Recognition of a Stage 0 sporulation protein A homolog by a nanobody

The surface covered by the binder lay on the Stage 0 sporulation protein A homolog from Eubacteriales. It comprised a helical face bearing aliphatic and acidic side chains, together with neighbouring loops and the start of another helix. The binder was a nanobody (VHH) of 113 residues.

Target sequence: MKKRDILIIDDDVDLASITKELLEDYKYFVEWASSAEKAYDMMLDTNYKLIVLDINLPGDSGFDFCRELRKTCTVPIIFVSSRTSETDRITGLDLGADDYLPKPYSLQELLSRIKANLRRAYGFLEGQSNYIFKDLMVDVASRRVTLKELEIPLALREFDLLKYMIEHKDTALSKEKILSEVWGSYSQVEPSTVAVHIRWLREKLEENPSKPERLKTVWGVGYIFDSK

Starting nanobody: QVQLQESGGGLVQPGGSLRLSCAASGTDEVIEAMGWYRQAPGKERELVASIRKNGKARYAESVEGRFTISRDNVKNTLYLQMNSLKPEDTAMYYCRDYFRNSWGQGTQVTVSS

Backbone model:
């Protein structure tokens, strides 16, 4: 499964395309779909953290989409609509939407509602922007790592690998699972790339890379971040 | 709440140039994204060009290389410089504020010999 942050569902393709670009400036991974049917197809191979959904879609309405999705899924949904009646707003929320944003709206209004709904749905993880393990500190929001209060520069994939292992601390992870979660399911990267990046992290973060105390090998299984 | 007023349309010969303007009022904030659309008689309205407040622009294939979109963020004014005009560019041209979904009343551009 691919991972993305936001799916925009709106048949106004010009608005959807521009909204995607503007949200990407705020470091969200964004995709958009022009119909409910297209959105369903995309969700078969992609996990989204939040959906921005226009009520007025061709074919199935946004209300119908929300009703069907809620039978199996709890992903936060923000309805966006020019329908402003109290009845329409109540209907959307009764169907299980998490928020309602009337048109016209500003980008800042949309961002504020996205942030609020992500915080409400995932707030434990979002409110925990720093990880601290003895003298190692990892700041997820700024993508900075310090060891003994000295900044340690990491390449993008080194940071992503470290973050994933910390999020699954004290749990053995196979190379195949690490590869799919950090490099993606459609990556052309060999599983040996995981081992190379583990070695690079050990060189940067371990007192003795050949006797690691944090990033350990679990023979026959894979790797583990030992938080102790 | 945001009001858009286009100007600068007119009659021009093929190969000529026009510069359209769109003045925005009703907000002190810099508009995040704006665009030009056009609609010829009997046809659907189509995107011509769009521009973000940071200056990143996009163009329809039919006008790329001939039209230039720009904006003045201080005045909240959108521009379209149209060069090498063709008869198929004849249309009513509309200005749009994307997030507020505000449209102007349009300005007519006619390209004929």
């Amino acid at each position: 499964m691919k991972k993305r942050d936001i799916l925009i569902i709106d048949d106004d393709v010009d608005l959807a395309s521009i909204t995607k670009e503007l949200l990407e400036d705020y470091k969200y991974f964004v995709e958009w779909a022009s119909s409910a049917e297209k959105a369903y197809d995309m969700m078969l191979d992609t996990n989204y953290k939040l959906i921005v959904l226009d009520i007025n879609l061709p074919g199935d309405s946004g209300f119908d989409f929300c009703r069907e999705l809620r039978k199996t899924c709890t992903v936060p949904i923000i309805f966006v609509s020019s329908r402003t009646s109290e009845t329409d707003r109540i209907t959307g929320l009764d169907l299980g939407a998490d928020d309602y944003l009337p048109k016209p709206y500003s980008l800042q209004e949309l961002l504020s509602r996205i942030k609020a709904n992500l915080r409400r749905a995932y707030g434990f993880l979002e409110g925990q922007s720093n990880y601290i393990f003895k003298d190692l500190m990892v700041d997820v929001a700024s993508r900075r790592v310090t060891l003994k209060e000295l900044e340690i520069p990491l390449a993008l994939r080194e940071f992503d690998l470290l973050k994933y292992m910390i999020e699954h601390k004290d749990t053995a992870l196979s190379k195949e699972k690490i590869l799919s979660e950090v490099w993606g399911s459609y990556s052309q990267v060999e599983p040996s790339t995981v081992a190379v990046h583990i070695r690079w992290l050990r060189e940067k973060l371990e007192e003795n890379p050949s006797k690691p105390e944090r990033l350990k090998t679990v023979w026959g299984v894979g790797y583990i971040f030992d938080s102790k | 709440q945001v009001q858009l007023q286009e100007s600068g349309g007119g009659l021009v010969q093929p190969g000529g140039s026009l510069r359209l303007s769109c003045a925005a009022s009703g907000t002190d904030e810099v508009i995040e994204a704006m665009g030009w659309y056009r609609q010829a008689p009997g046809k659907e309205r189509e995107l011509v060009a769009s521009i973000r407040k940071n200056g990143k622009a996009r163009y329809a294939e039919s006008v790329e290389g001939r039209f230039t979109i720009s904006r003045d963020n201080v005045k909240n004014t959108l521009y379209l410089q149209m060069n090498s005009l063709k008869p198929e560019d004849t249309a009513m041209y509309y200005c749009r504020d994307y997030f507020r979904n505000s449209w102007g009343q349009g300005t007519q551009v006619t390209v004929s010999s």

Residues are numbered sequentially along each chain, without an antibody numbering scheme. Initially, the nanobody's CDR3 loop reached from target Asp12 across Leu15, Ile18 and Leu22 to Pro104, Tyr105 and Leu107, while CDR2 faced target Glu21 and Asp25. A script made each design by replacing residues in the current lead, the best design up to that point. Every structure and outcome described here reflects a computational prediction of the interface, and none was measured in a laboratory.

1. In the variant with Arg96 to Lys and Tyr98 to Leu, predicted recognition of the target was far poorer than in the starting design. In CDR3, Arg96 had formed a salt bridge with target Asp12, and Tyr98 had rested against target Asp14, Leu15 and Ile18. The variant could not be placed reliably, and the effects of the two replacements could not be separated.

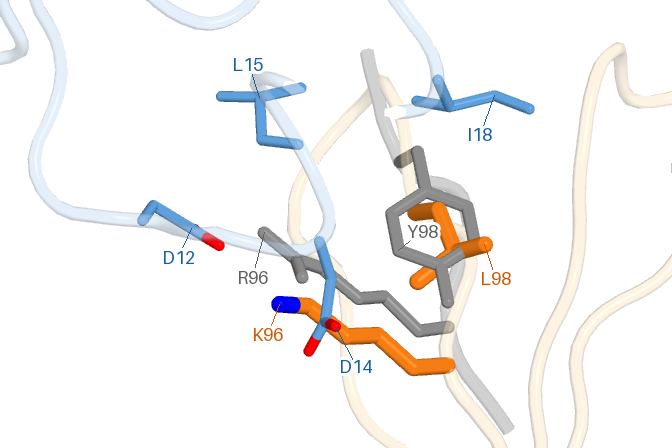
Arg96 to Lys and Tyr98 to Leu, with old side chains gray, new ones orange, and target Asp12, Asp14, Leu15 and Ile18 blue. Only one of the repeated predictions is pictured each time, with dashes for its possible hydrogen bonds; the text goes by what most predictions agree on, which may be fewer bonds.

2. Tyr98 to Phe was evaluated alone, and the result was a tighter predicted binder than the starting design. The ring still lay against target Asp14, Leu15 and Ile18, although binder Ala33 lost contact with target Ile18, and binder Arg52 its salt bridge to target Glu21. Removing the hydroxyl may have suited this partly nonpolar site. This design became the current lead.

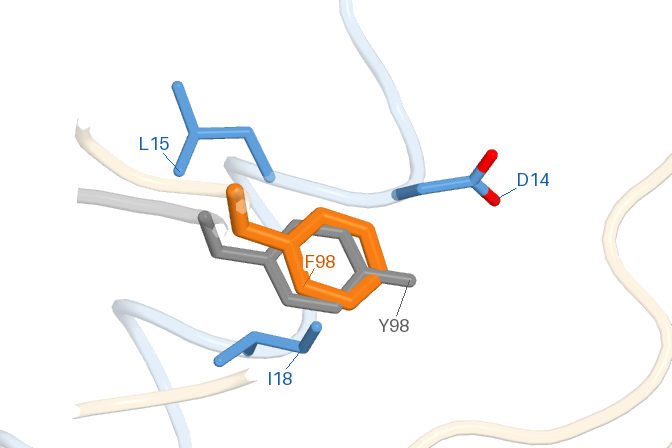
Tyr98 to Phe, beside target Asp14, Leu15 and Ile18.

3. For Lys56 to Tyr with Arg96 to Lys, computed binding was far weaker than in the current lead. Lys56, in CDR2, had only grazed target Glu21, whereas Arg96 had paired with target Asp12. No dependable binding geometry emerged. Lysine keeps arginine's charge but lacks its reach and planar guanidinium group, a possible explanation that this double replacement could not establish.

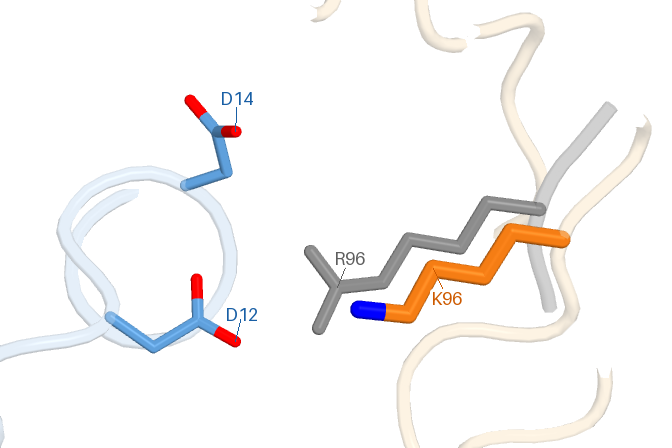
Arg96 to Lys, beside target Asp12 and Asp14.

4. Introducing Phe98 to Met greatly decreased predicted affinity. Methionine still touched target Asp14 and Ile18 but no longer Leu15. The return of the Ala33 and Arg52 contacts that the binder had lost in design 2 did not compensate. A flat, rigid ring probably filled this site better than a flexible thioether.

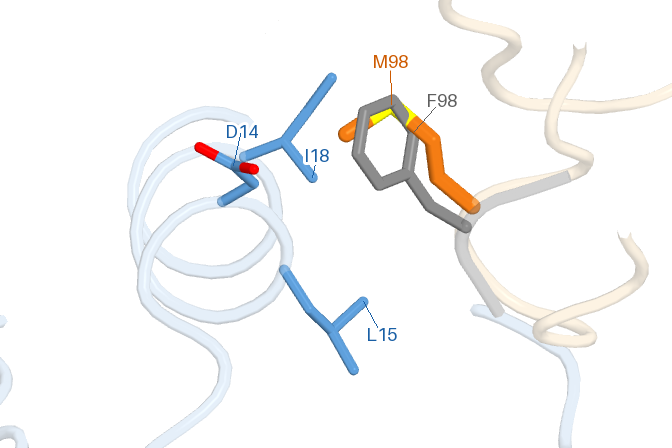
Phe98 to Met, beside target Asp14, Leu15 and Ile18.

5. In the Arg100 to Ser variant, predicted recognition improved over the current lead. This CDR3 arginine had leaned on target Pro104, which serine scarcely reached. The contacts did not explain the gain, though a long, charged side chain may have been costly to hold there. Ser100 was carried forward with Phe98.

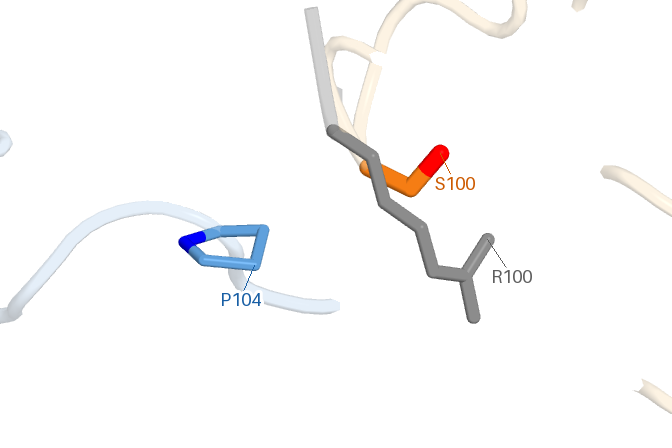
Arg100 to Ser, beside target Pro104.

6. Glu32 to Ile and Ala33 to Ile, evaluated together, gave a far looser predicted binder than the current lead. In CDR1, Glu32 had lain against target Leu22 and Leu107, and Ala33 was again touching target Ile18 in the lead. Despite these nonpolar partners, the variant found no convincing orientation. Branched side chains may have been too bulky at either position.

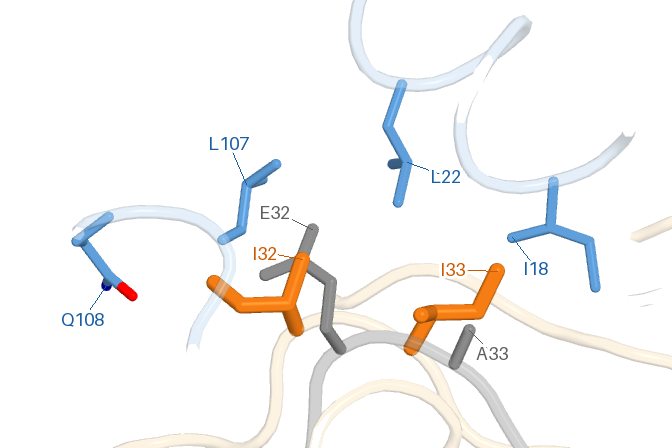
Glu32 to Ile and Ala33 to Ile, beside target Ile18, Leu22, Leu107 and Gln108.

7. For Ala33 to Leu with Phe98 to Tyr, computed binding was far weaker. Both original side chains had met target Ile18, with Phe98 also covering target Asp14 and Leu15, and the variant's placement was uncertain. Since the starting design had accommodated Tyr98, suspicion fell on the leucine, although this design did not isolate it.

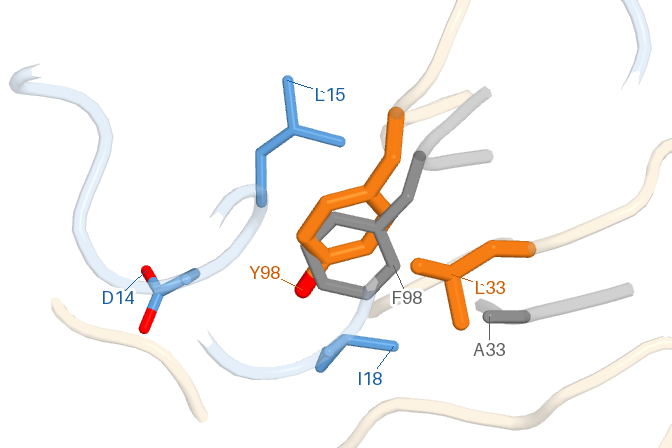
Ala33 to Leu and Phe98 to Tyr, beside target Asp14, Leu15 and Ile18.

8. Introducing Arg96 to Tyr sharply decreased predicted affinity. A neutral phenol cannot reproduce the salt bridge to target Asp12, and no reliable complex was obtained. This single replacement suggested that the charge pair helped to anchor CDR3.

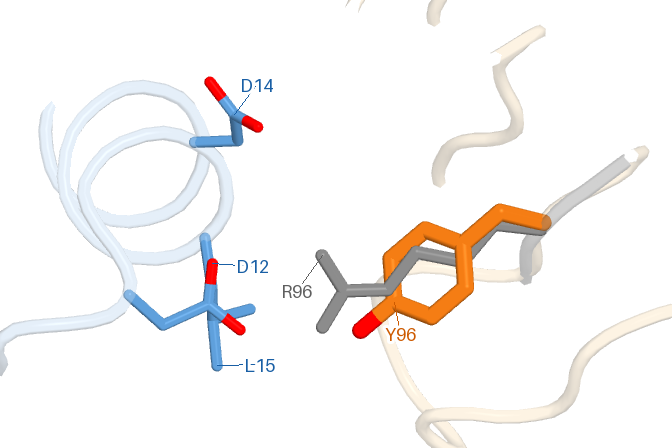
Arg96 to Tyr, with the variant laid onto the earlier design's pose, beside target Asp12, Asp14 and Leu15.

9. In the Phe98 to Tyr variant, predicted recognition was poorer than in the current lead. The ring kept its contacts with target Asp14, Leu15 and Ile18, and binder Arg58 even gained a hydrogen bond to target Ser17. The result agreed with design 2, perhaps reflecting the cost of stripping water from the hydroxyl.

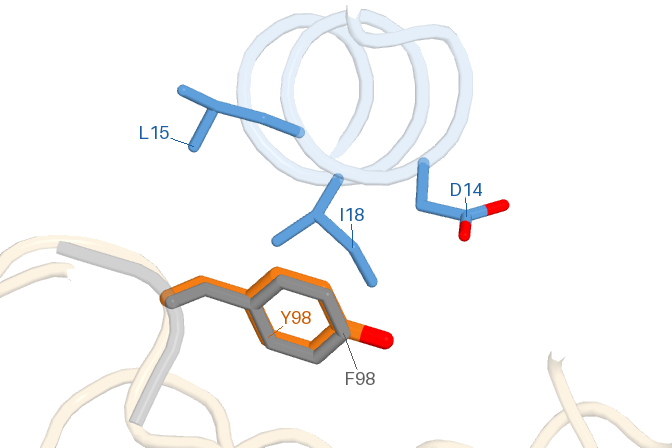
Phe98 to Tyr, beside target Asp14, Leu15 and Ile18.

10. Phe99 to Val was evaluated next and gave a far looser predicted binder. The CDR3 phenylalanine had spanned target Leu15, Thr19, Leu22 and Tyr105, of which valine reached only Tyr105. A new salt bridge from binder Lys56 to target Glu21 and a hydrogen bond from binder Arg58 to target Ser17 apparently could not make up for the lost hydrophobic packing.

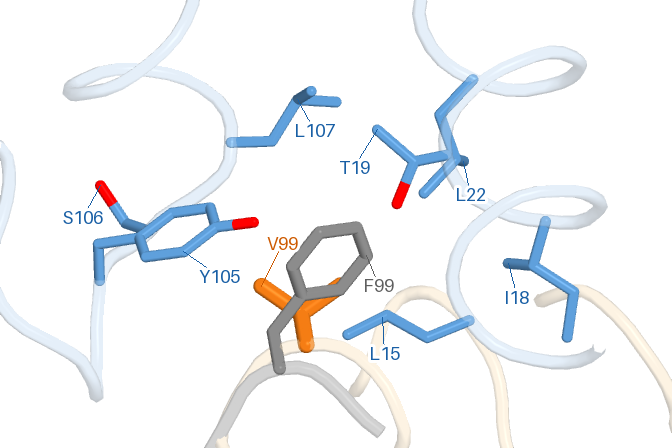
Phe99 to Val, with target residues including Leu15, Thr19, Leu22 and Tyr105.

11. For Arg58 to Lys with Arg96 to Gly, computed binding was far weaker. Arg58, in CDR2, had lain along target Glu21 and formed a salt bridge with it, while glycine removed the side chain that paired with target Asp12. The variant had no well-defined position. Design 8 made the loss of Arg96 a plausible cause, leaving the effect of Lys58 unknown.

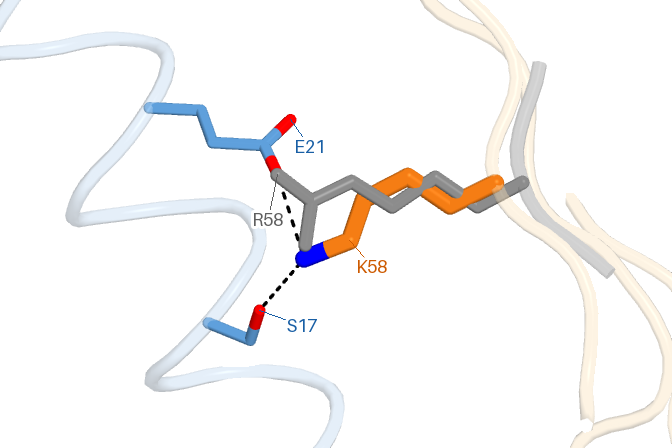
Arg58 to Lys, beside target Ser17 and Glu21.

12. Introducing Arg52 to Asn left predicted affinity essentially unchanged. This CDR2 position kept its contact with target Leu22 but gave up a salt bridge to target Asp25, and binder Glu32 lost its own contact with that leucine. The bridge therefore seemed dispensable, as solvent-exposed ion pairs often are. The current lead retained Arg52.

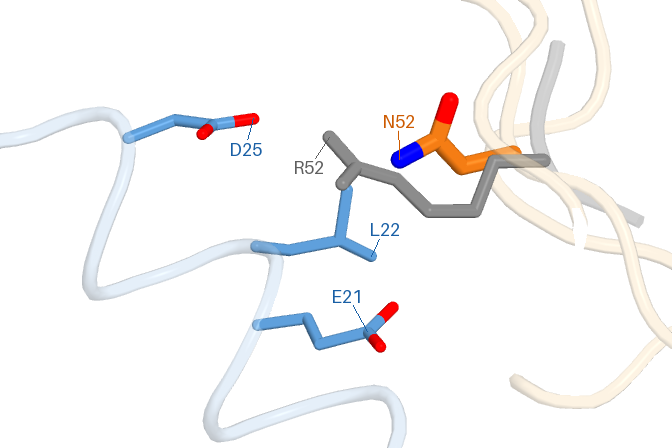
Arg52 to Asn, beside target Glu21, Leu22 and Asp25.

13. In the Glu32 to Ala variant, predicted recognition was far poorer. Glutamate had rested on target Leu22 and Leu107, whereas alanine made no persistent contact. A charged residue can pack through its methylene groups, and alanine was probably too short to do the same.

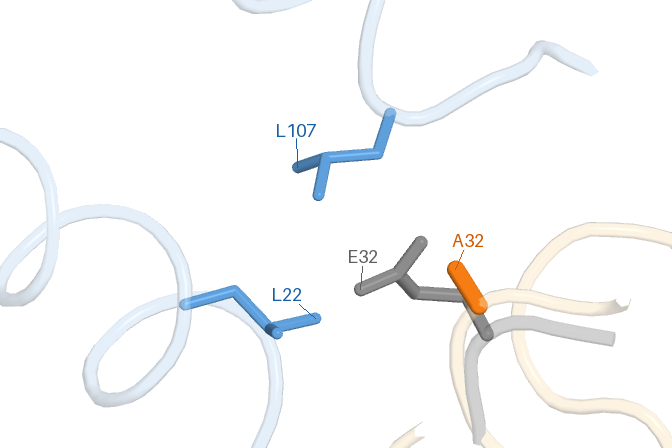
Glu32 to Ala, beside target Leu22 and Leu107.

14. Ser50 to Arg and Arg52 to Phe, evaluated together, gave a tighter predicted binder than the current lead. In CDR2, Ser50 had only brushed target Ile18, but arginine lay against it and formed a salt bridge with target Glu21. Phe52 gave up the bridge to target Asp25 and covered target Ile18, Glu21 and Leu22. Binder Lys56 also paired with target Glu21, while binder Glu32 and Phe99 lost contact with target Leu22 and Thr19, respectively. Broader packing and better charge pairing may both have helped, though neither replacement could be credited alone. Both were carried forward.

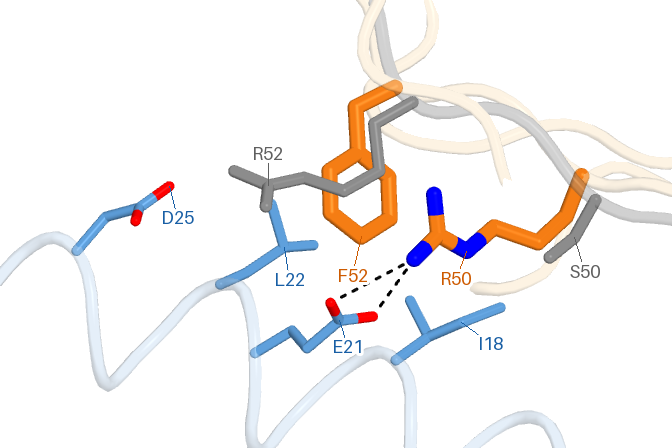
Ser50 to Arg and Arg52 to Phe, beside target Ile18, Glu21, Leu22 and Asp25.

15. For Asn54 to Ser, computed binding was about the same as in the current lead. Neither side chain at this CDR2 position made lasting contact with the target, which probably explained why exchanging one small polar residue for another mattered little. The replacement was not kept.

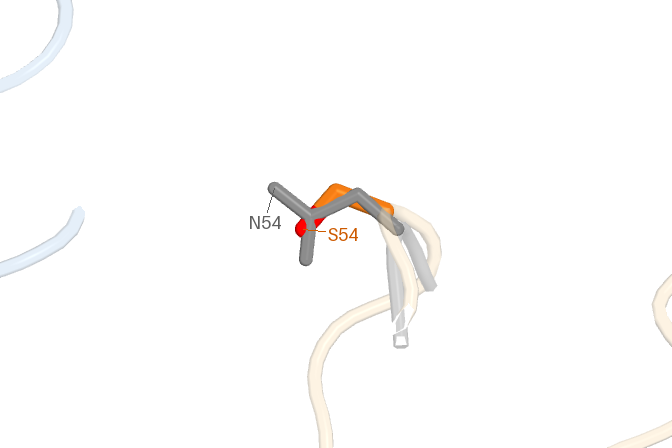
Asn54 to Ser, with no target residue close enough to be drawn.

16. Introducing Ala33 to Leu greatly decreased predicted affinity. Alanine had made only glancing contact with target Ile18 in the current lead, yet the leucine variant could not be seated with any certainty. In keeping with designs 6 and 7, there appeared to be little room at this position.

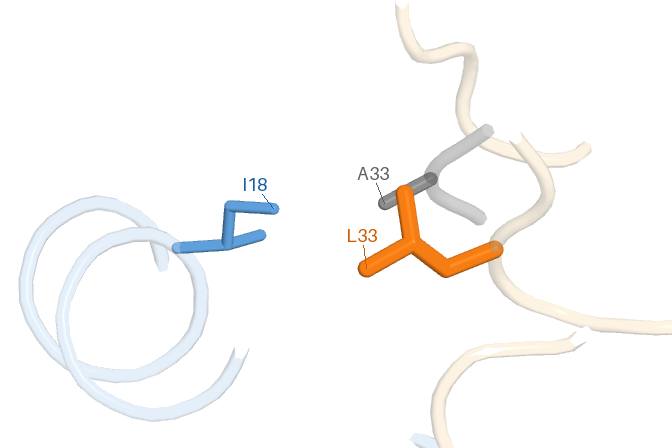
Ala33 to Leu, beside target Ile18.

17. In the Phe99 to Val variant, now made alongside Arg50 and Phe52, predicted recognition was far poorer than in the current lead. Valine retained target Tyr105 and Leu107 and gained Pro104, but lost Leu15 and Leu22. As in design 10, it seemed unable to span the distance between the target's loop and the helix carrying the lost leucines.

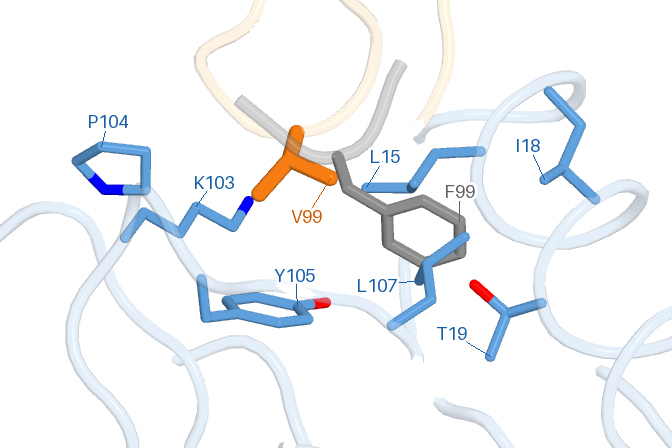
Phe99 to Val, with target residues including Leu15, Pro104, Tyr105 and Leu107.

The best design overall was design 14, which carried Ser50 to Arg, Arg52 to Phe, Tyr98 to Phe and Arg100 to Ser. It was predicted to bind far better than the starting nanobody, and its interface was modelled with confidence.

Final nanobody: QVQLQESGGGLVQPGGSLRLSCAASGTDEVIEAMGWYRQAPGKERELVARIFKNGKARYAESVEGRFTISRDNVKNTLYLQMNSLKPEDTAMYYCRDFFSNSWGQGTQVTVSS

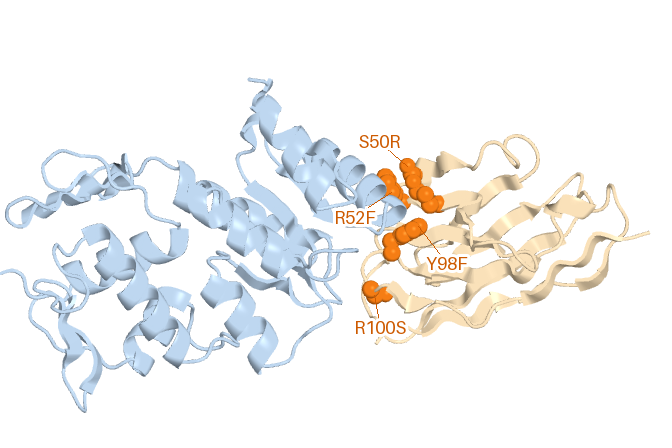
The whole final complex, with the target pale blue, the binder pale orange, and side chains that differ from the start as orange spheres.

The predictions favored a binder that laid aromatic rings on the target's nonpolar patch and met the adjacent acids with positive charge. Phe98 and Phe52 covered target Ile18, and Phe99 spanned target Leu15, Leu22, Tyr105 and Leu107. Arg96 paired with target Asp12, while Arg50, Lys56 and Arg58 gathered around target Glu21. Glu32 had the length to reach target Leu107. In the framework, Tyr37 and Leu47 met target Asp14, though neither was varied.

The predictions also favored small side chains at binder positions 33 (alanine) and 100 (serine), and placed little weight on binder position 54 or a bridge to target Asp25. The changes they disfavored in the binder were replacing Arg96, enlarging Ala33, shortening Glu32 or Phe99, and giving Phe98 a hydroxyl or exchanging its ring for a flexible chain.